# Tuning a minibinder against a ubiquitin-related domain

The target is a ubiquitin-related domain-containing protein from Gigaspora rosea, possibly a single domain of it, and the binder is a 69-residue helical minibinder.

Target sequence: MQIFVKTPTDQTLELDVLPSDTVKELKQKIRDRDESSFYGISFKGNKLDNSSRLSDIGIENGSTWIKNGCTLCCFISIFVKNALNGKIINFQTSPFNTCEDVKHLIENSEGLQLRLQRLNFDGKLLEDHRKLSSYNIQHESTLHLRPRI

Starting design: SPPLSDEYDEDAFAEALRDALGDLFSEAEQDELVDNYLFIYKRQKKQGFTNTQILNNLIRMARAQKRAQ

Computed backbone of the complex, before any changes:
Amino acid sequence: MQIFVKTPTDQTLELDVLPSDTVKELKQKIRDRDESSFYGISFKGNKLDNSSRLSDIGIENGSTWIKNGCTLCCFISIFVKNALNGKIINFQTSPFNTCEDVKHLIENSEGLQLRLQRLNFDGKLLEDHRKLSSYNIQHESTLHLRPRI
Amino acid sequence: SPPLSDEYDEDAFAEALRDALGDLFSEAEQDELVDNYLFIYKRQKKQGFTNTQILNNLIRMARAQKRAQ
């Protein structure tokens, strides 16, 4: 059966689901379509248990769900391209993380000390203390790493 | 925090995550984080990250989001 999920950004996802699917399986199908965020899901204003089946909740073909924002689970996927070697690494982070947090991810992955990292986005040198959201870094944004030799 | 084995184990990782979160997060917050962050664990293991690297990243993310509330 077909259902519609309204996102917090007012977009609508069309999903094919089975009445025997659980809320947990529905969340996974949403994440497969929109990897940028993990959200709570409500139906008629109530948070639903992950083990509940869609058929038990009274979901019908053409039903609309509301994907609520989850302040604890909002995250994005970003790419970091190393200008020295051309390597691209995918990281999971959030809009609320700082540029320094991304440098820690790079250090943990590549062994490059924070002080040797210069990150750029949209022509701007990223300042360590500033949040990714302050630079309008979004899901699937590419940051450019220029290692200092 | 204590070192984790690098074996793929969703239950062991969930337990380690709860343990690391416990001082700053309620039980209900821990339940929600564990449930939603398991997707990231699966994805980053496929990308070759270690259990310790993933745990540290998820703790940073959870703390940053809690400060933003």

All structures and effects described here come from computation, and none has been measured by experiment.

The starting design lays its second and third helices against the target. Binder Glu29, Leu33, Asn36, Tyr37 and Gln65 gather around the target loop running from Leu72 to Phe75. Binder Ile40, Gln44, Gln47 and Asn57 meet the target strand containing Asn90 to Thr93, while binder Arg60 forms a salt bridge with target Asp101. Each candidate is built on the baseline, the best design so far, and compared with it.

## 1. N57R+K66R

Grafting N57R+K66R onto the baseline is predicted to loosen its grip greatly, leaving no reliable bound structure. In helix 3, binder Asn57 hydrogen-bonds to the backbone of target Gln92 and rests against target Leu105, whereas binder Lys66 only grazes target Leu72. Arginine may be too long for the site at 57, although the mutations are not tested separately. The starting design remains the baseline.

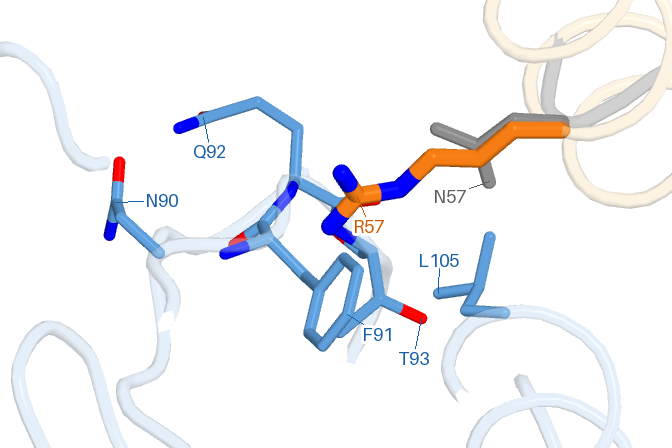
N57R overlaid on the earlier pose near target Phe91, Gln92, Thr93 and Leu105, with the old side chain gray, the new one orange and target residues blue. These views use one predicted model apiece and draw its polar contacts as dashes; the description keeps to bonds found in a majority of the models.

## 2. A20E+Q65N

Once A20E+Q65N is introduced, the modelled interaction strengthens greatly. Binder position 20, in helix 1, has no lasting target contact before or after. In helix 3, Gln65 hydrogen-bonds to the target backbone from Leu72 to Cys74. The shorter Asn65 keeps the bonds to Leu72 and Cys74 and adds one to target Ser94.

Binder Leu33 and Tyr37 also gain contact with target Cys73, though the Arg60 salt bridge is lost. A shorter amide plausibly lets the helices settle closer to the loop, but a contribution from Glu20 cannot be excluded. Both mutations enter the baseline.

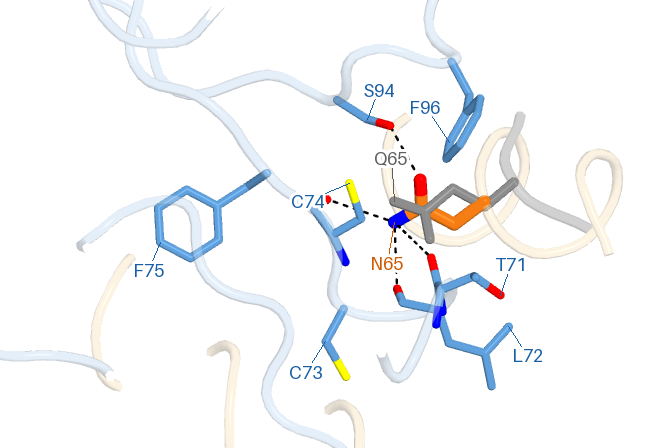
Q65N beside target Thr71 to Phe75, Ser94 and Phe96.

## 3. N36S+N57H

The N36S+N57H variant is predicted to bind more strongly than the baseline. In helix 2, binder Ser36 touches target Tyr39 and Cys73, just as Asn36 does. Binder His57 preserves the hydrogen bond to the target Gln92 backbone and the contact with Leu105, and now also meets Thr93. A compact ring that can both hydrogen-bond and pack seems suited to this partly polar site.

The salt bridge to target Asp101 returns, while binder Gln53 loses its hydrogen bond to target Asn108. The gain belongs to the pair, and both are carried forward.

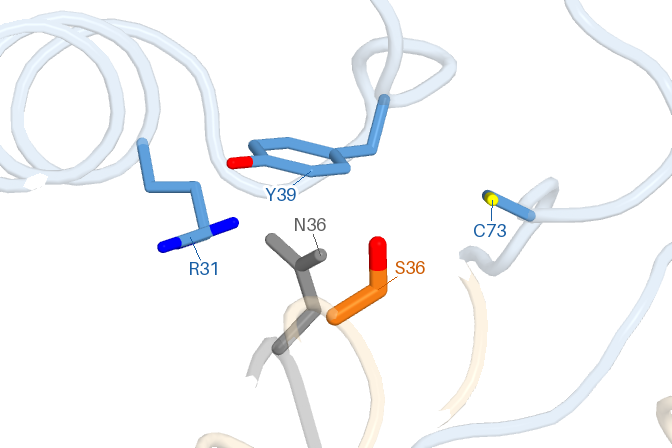
N36S with target Arg31, Tyr39 and Cys73.

## 4. R60Y+A64E

The R60Y+A64E mutant looks like a large step backward, with no credible complex predicted. Both positions lie in helix 3. Binder Arg60 pairs with target Asp101 and leans on His104, and binder Ala64 fits against target Phe96 and Asn97. Tyrosine cannot form the salt bridge, and glutamate probably crowds the alanine's site while bringing negative charge near Asp101. The baseline stands.

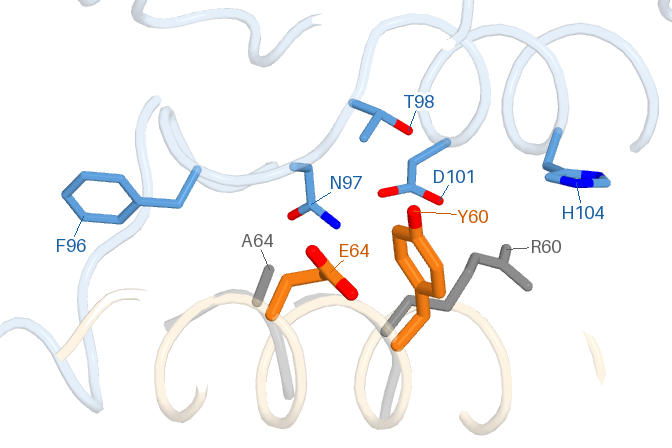
R60Y+A64E overlaid on the earlier pose beside target Phe96, Asn97, Asp101 and His104.

## 5. L33N+M61E

If L33N+M61E is tested, it should come out far behind the baseline, as the model cannot place it with confidence. Binder Leu33 in helix 2 packs against target Leu72, and binder Met61 in helix 3 against target Phe75 and Thr93. Both hydrophobic side chains become polar. The likely cost is burying an amide and a charge without partners to replace water. Neither is kept.

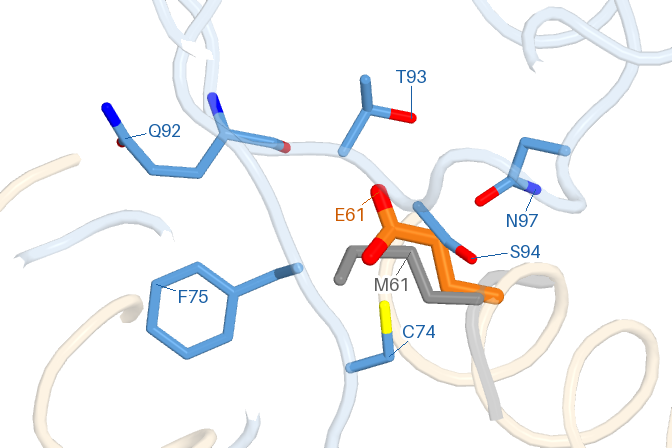
M61E overlaid on the earlier pose near target Cys74, Phe75, Thr93 and Ser94.

## 6. E32M+Q44Y

The takeaway for E32M+Q44Y is that predicted binding improves. In helix 2, binder Glu32 gives up a salt bridge with target Lys27, and Met32 only brushes target Leu72 and Cys73. Binder Gln44 hardly reaches the target, but Tyr44 packs against target Phe91 and Leu105 and hydrogen-bonds to the Gln92 backbone. Binder Phe49 gains contact with Leu105 too.

Tyrosine offers both a ring for the hydrophobic patch and a hydroxyl for the strand, making it the likelier contributor, though it is not tested alone. Both mutations join the baseline.

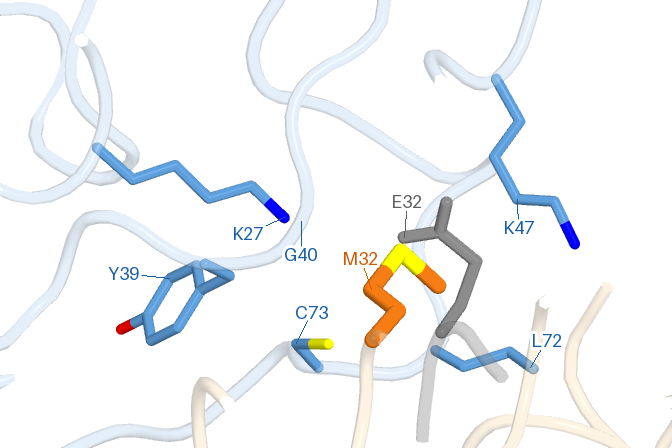
E32M with target Lys27, Lys47, Leu72 and Cys73.

## 7. D23P+L33I

Grafting D23P+L33I onto the baseline is expected to weaken its hold sharply. Binder loop position 23 makes no stable target contact as either residue. Binder Leu33 packs against target Leu72 and Cys73, but Ile33 loses both. Binder Phe25 also leaves target Leu72, and binder Tyr44 leaves target Leu105.

Hydrophobicity alone may not suffice at 33, since isoleucine branches closer to the backbone and fills space differently. Proline could also distort the binder's loop. The baseline is retained.

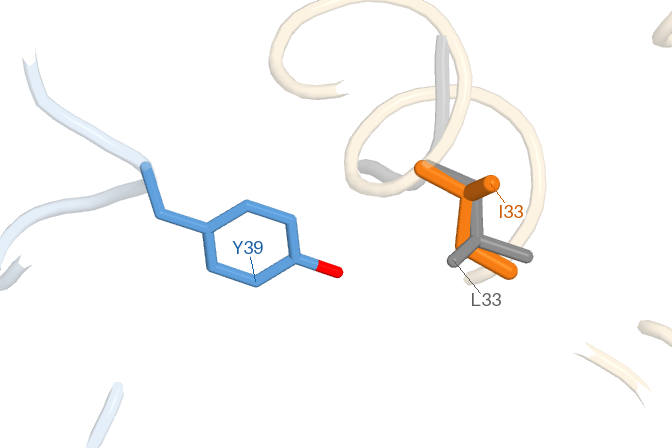
L33I near target Tyr39, with the old binder overlaid on the new pose.

## 8. E29Q+K42R

With E29Q+K42R introduced, the computed interaction weakens greatly and no dependable pose emerges. In helix 2, binder Glu29 lies against target Leu72, while binder Lys42 has no consistent target contact. Both changes are conservative, although the first removes a charge, and the contacts do not explain so large a loss. Neither is carried forward.

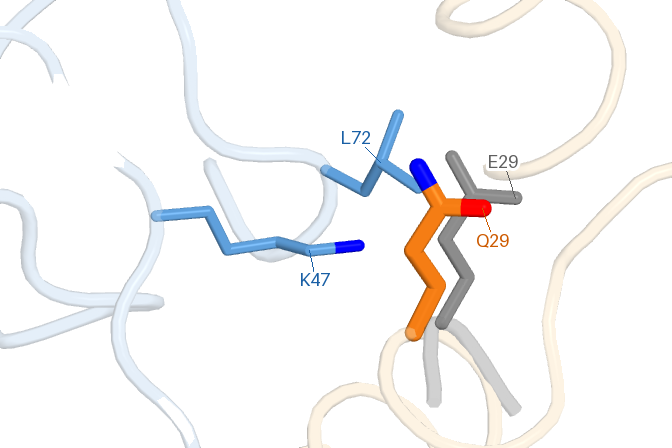
E29Q overlaid on the earlier pose beside target Lys47 and Leu72.

## 9. D35S+Y44R

The D35S+Y44R variant is expected to bind far more weakly, and its placement is uncertain. Binder Asp35 in helix 2 only skims target Lys27, Arg31 and Asn50, but serine removes a negative charge near that basic patch. Arginine at binder position 44 replaces the ring lying on target Phe91 and Leu105 with a flexible, charged chain, probably a poor match. The baseline is unchanged.

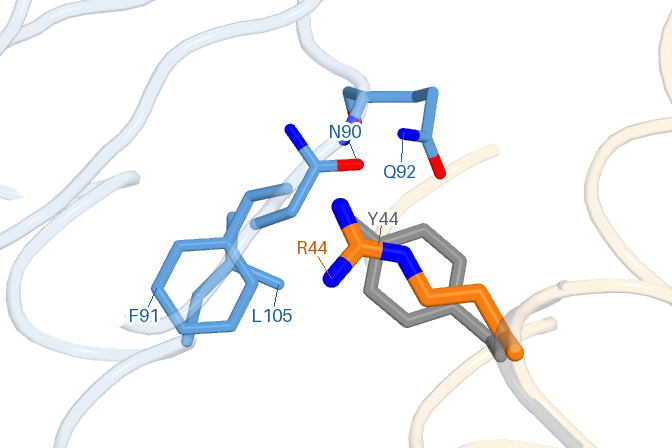
Y44R overlaid on the earlier pose with target Asn90, Phe91, Gln92 and Leu105.

## 10. E29L+S36W

E29L+S36W looks like a major setback, with no convincing complex predicted. Leucine might seem a natural replacement for binder Glu29 beside target Leu72. However, binder Ser36 sits against target Cys73, where both serine and asparagine fit, and tryptophan probably needs much more room. Any benefit of the leucine would be hidden by such a clash. Both are discarded.

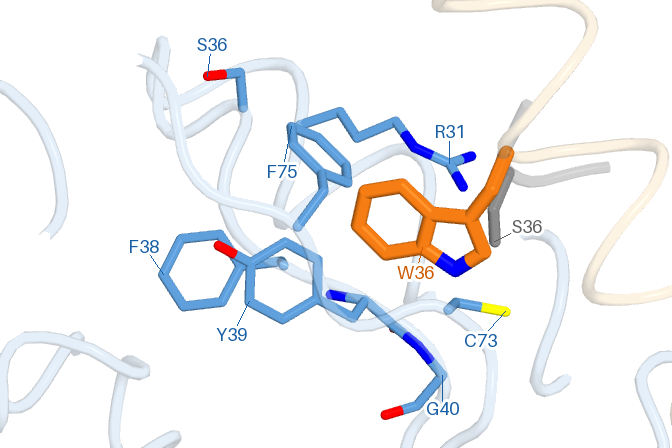
S36W overlaid on the earlier pose among target Arg31, Tyr39, Cys73 and Phe75.

## 11. E29P+D35P

If tested, E29P+D35P should fall well short of the baseline, since no trustworthy pose is found. Binder Glu29 touches target Leu72, and binder Asp35 lies at the fringe near target Lys27 and Arg31. Proline lacks the backbone NH that helical hydrogen bonding requires, so this pair likely disrupts helix 2, which carries much of the interface. The baseline stays.

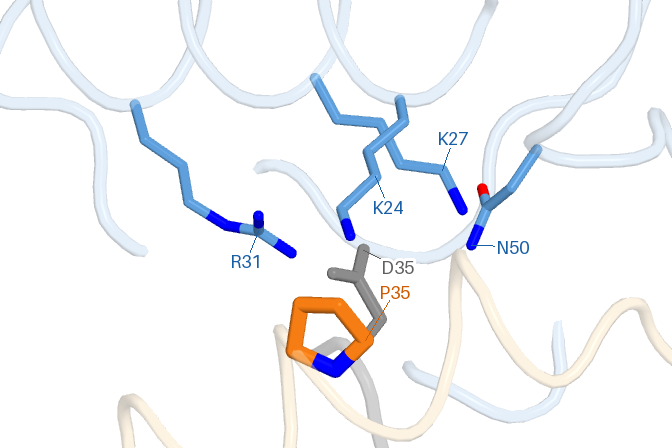
D35P overlaid on the earlier pose near target Lys24, Lys27, Arg31 and Asn50.

## 12. D35M+I40F

For D35M+I40F, the prediction is that binding deteriorates severely, with no well-defined complex. Methionine removes binder Asp35's charge near target Lys27 and Arg31. Binder Ile40, in helix 2, nestles against target Phe75 and Gln92. Phenylalanine is also hydrophobic, but its broad, rigid ring may not fit that space. Neither mutation is adopted.

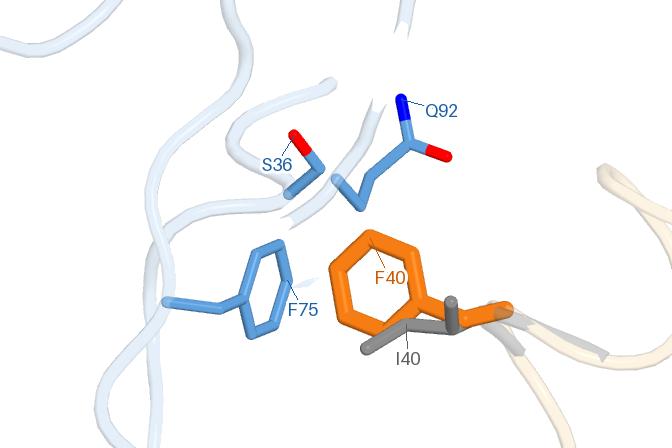
I40F overlaid on the earlier pose with target Ser36, Phe75 and Gln92.

## 13. I40Y+A68S

Adding I40Y+A68S to the baseline is predicted to loosen its grip drastically, leaving the pose unresolved. Another aromatic ring replaces binder Ile40 against target Phe75 and Gln92, which supports the idea of a size limit there. Serine also puts a hydroxyl where binder Ala68, at the end of helix 3, rests on target Phe96, so the blame may be shared. The baseline is kept.

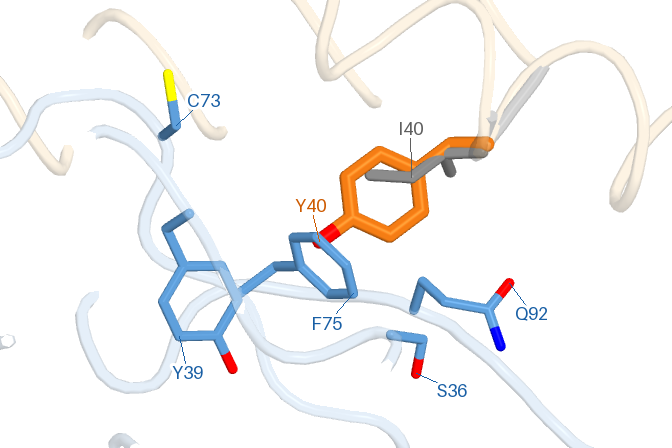
I40Y overlaid on the earlier pose near target Tyr39, Cys73, Phe75 and Gln92.

## 14. Q47H+N65Q

Once Q47H+N65Q is introduced, the modelled interaction becomes much weaker and has no reliable geometry. Binder Gln47 in helix 2 hydrogen-bonds to the target Asn90 backbone, a reach histidine may not reproduce. N65Q lengthens the binder side chain that bonds to target Leu72, Cys74 and Ser94. This agrees with candidate 2 in favoring asparagine, but the starting design docks with Gln65, so that reversal may not be the whole explanation. Neither is kept.

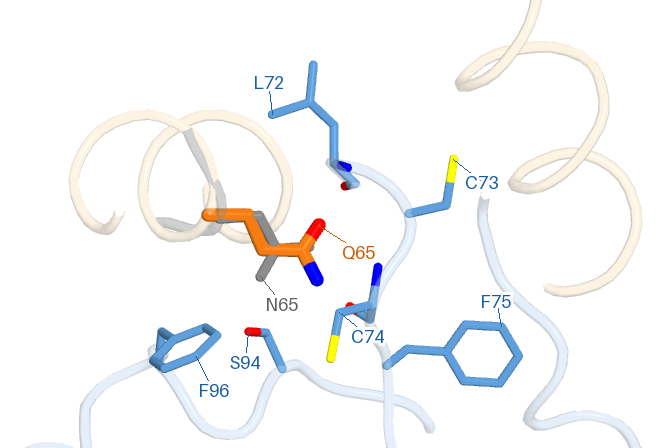
N65Q overlaid on the earlier pose beside target Leu72 to Phe75, Ser94 and Phe96.

## 15. E29I+F49K

The E29I+F49K variant is expected to bind far less well, and it cannot be confidently docked. Binder Phe49, in the loop between helices 2 and 3, covers target Phe91, Leu105, Asn108 and Ser109. Lysine likely sacrifices that packing and brings charge to a partly hydrophobic patch. The effect of replacing binder Glu29 beside target Leu72 cannot be separated from this. The baseline stands.

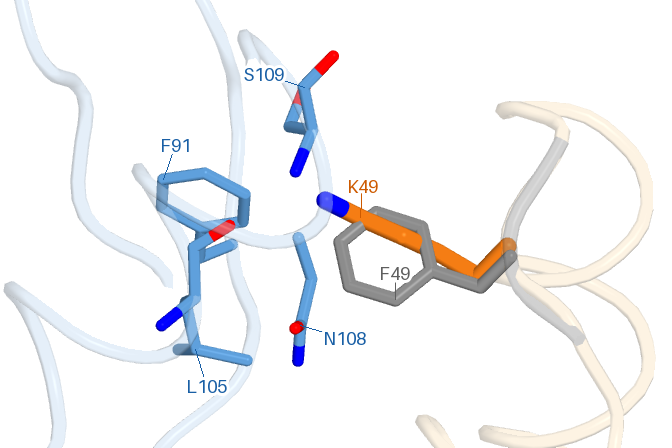
F49K overlaid on the earlier pose with target Phe91, Leu105, Asn108 and Ser109.

## 16. M32I+Y44S

M32I+Y44S looks like a long step backward, with no stable placement predicted. Binder Met32 makes only glancing contact with target Leu72 and Cys73, so little direct packing is at stake there. Serine at binder position 44 keeps a hydroxyl but is probably too short to reach the target Gln92 backbone or cover Phe91 and Leu105. Both are set aside.

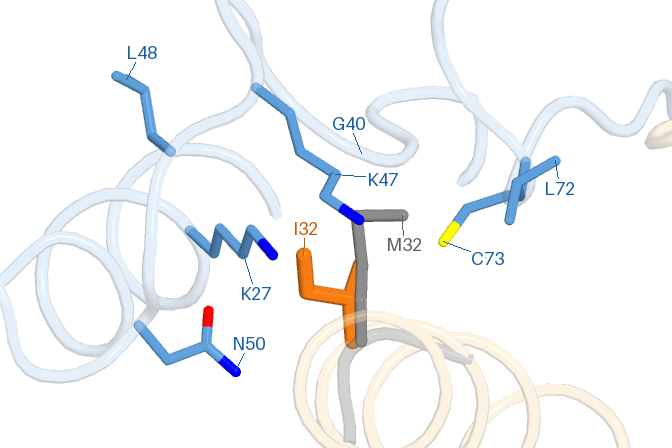
M32I overlaid on the earlier pose near target Lys27, Lys47, Leu72 and Cys73.

## 17. F39Y+K66I

If F39Y+K66I is tested, it should finish far behind the baseline, as the model finds no convincing pose. Binder Phe39 in helix 2 has no persistent target contact by this stage, and tyrosine adds only a hydroxyl. Binder Lys66 now packs against target Leu72, and the shorter, branched isoleucine may fail to reach it. The contacts offer no firm explanation, and neither mutation is kept.

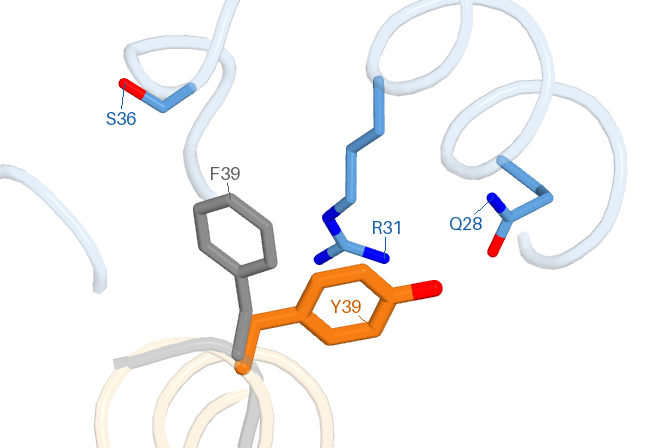
F39Y overlaid on the earlier pose near target Gln28, Arg31 and Ser36.

## What this target wants from a binder

The best design is candidate 6, which carries A20E+E32M+N36S+Q44Y+N57H+Q65N. Its modelled interface is confident, and it is predicted to bind far better than the starting design.

Final design: SPPLSDEYDEDAFAEALRDELGDLFSEAEQDMLVDSYLFIYKRYKKQGFTNTQILNHLIRMARANKRAQ

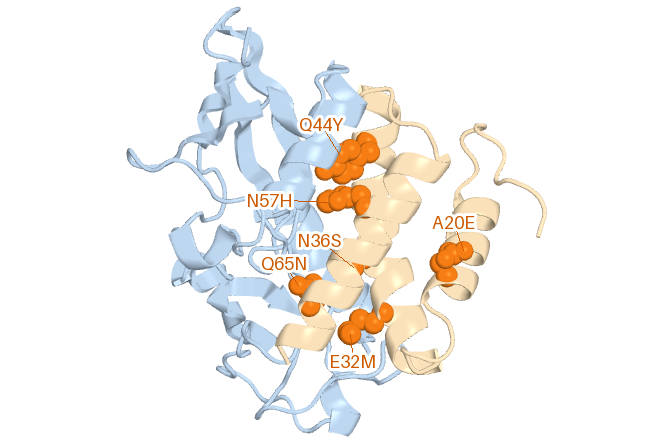
The whole final complex, with the target pale blue, the binder pale orange and the side chains that differ from the start as orange spheres.

Because the mutations come in pairs, preferences at single positions are inferences. Around target Leu72 and Cys73, the predictions favor hydrophobic packing from binder Phe25 and Leu33, a small residue such as serine at 36, and a short amide at 65 to bond with the loop backbone and target Ser94.

Along the target strand, they favor backbone hydrogen bonds from binder Tyr44, Gln47 and His57, with Tyr44 and Phe49 laying aromatic rings over target Phe91 and Leu105. Aliphatic Ile40 and Met61 pack alongside, small Ala64 and Ala68 rest on target Phe96, and Arg60 complements target Asp101.

The predictions disfavor bulky rings at binder positions 36 and 40, charged residues at 44, 49, 57, 61 and 64, shortening Tyr44, swapping Leu33 even for isoleucine, and prolines in helix 2. Every candidate that replaces binder Glu29, Asp35 or Lys66 also fares badly, so the predictions favor retaining these, even though their modest contacts do not show why.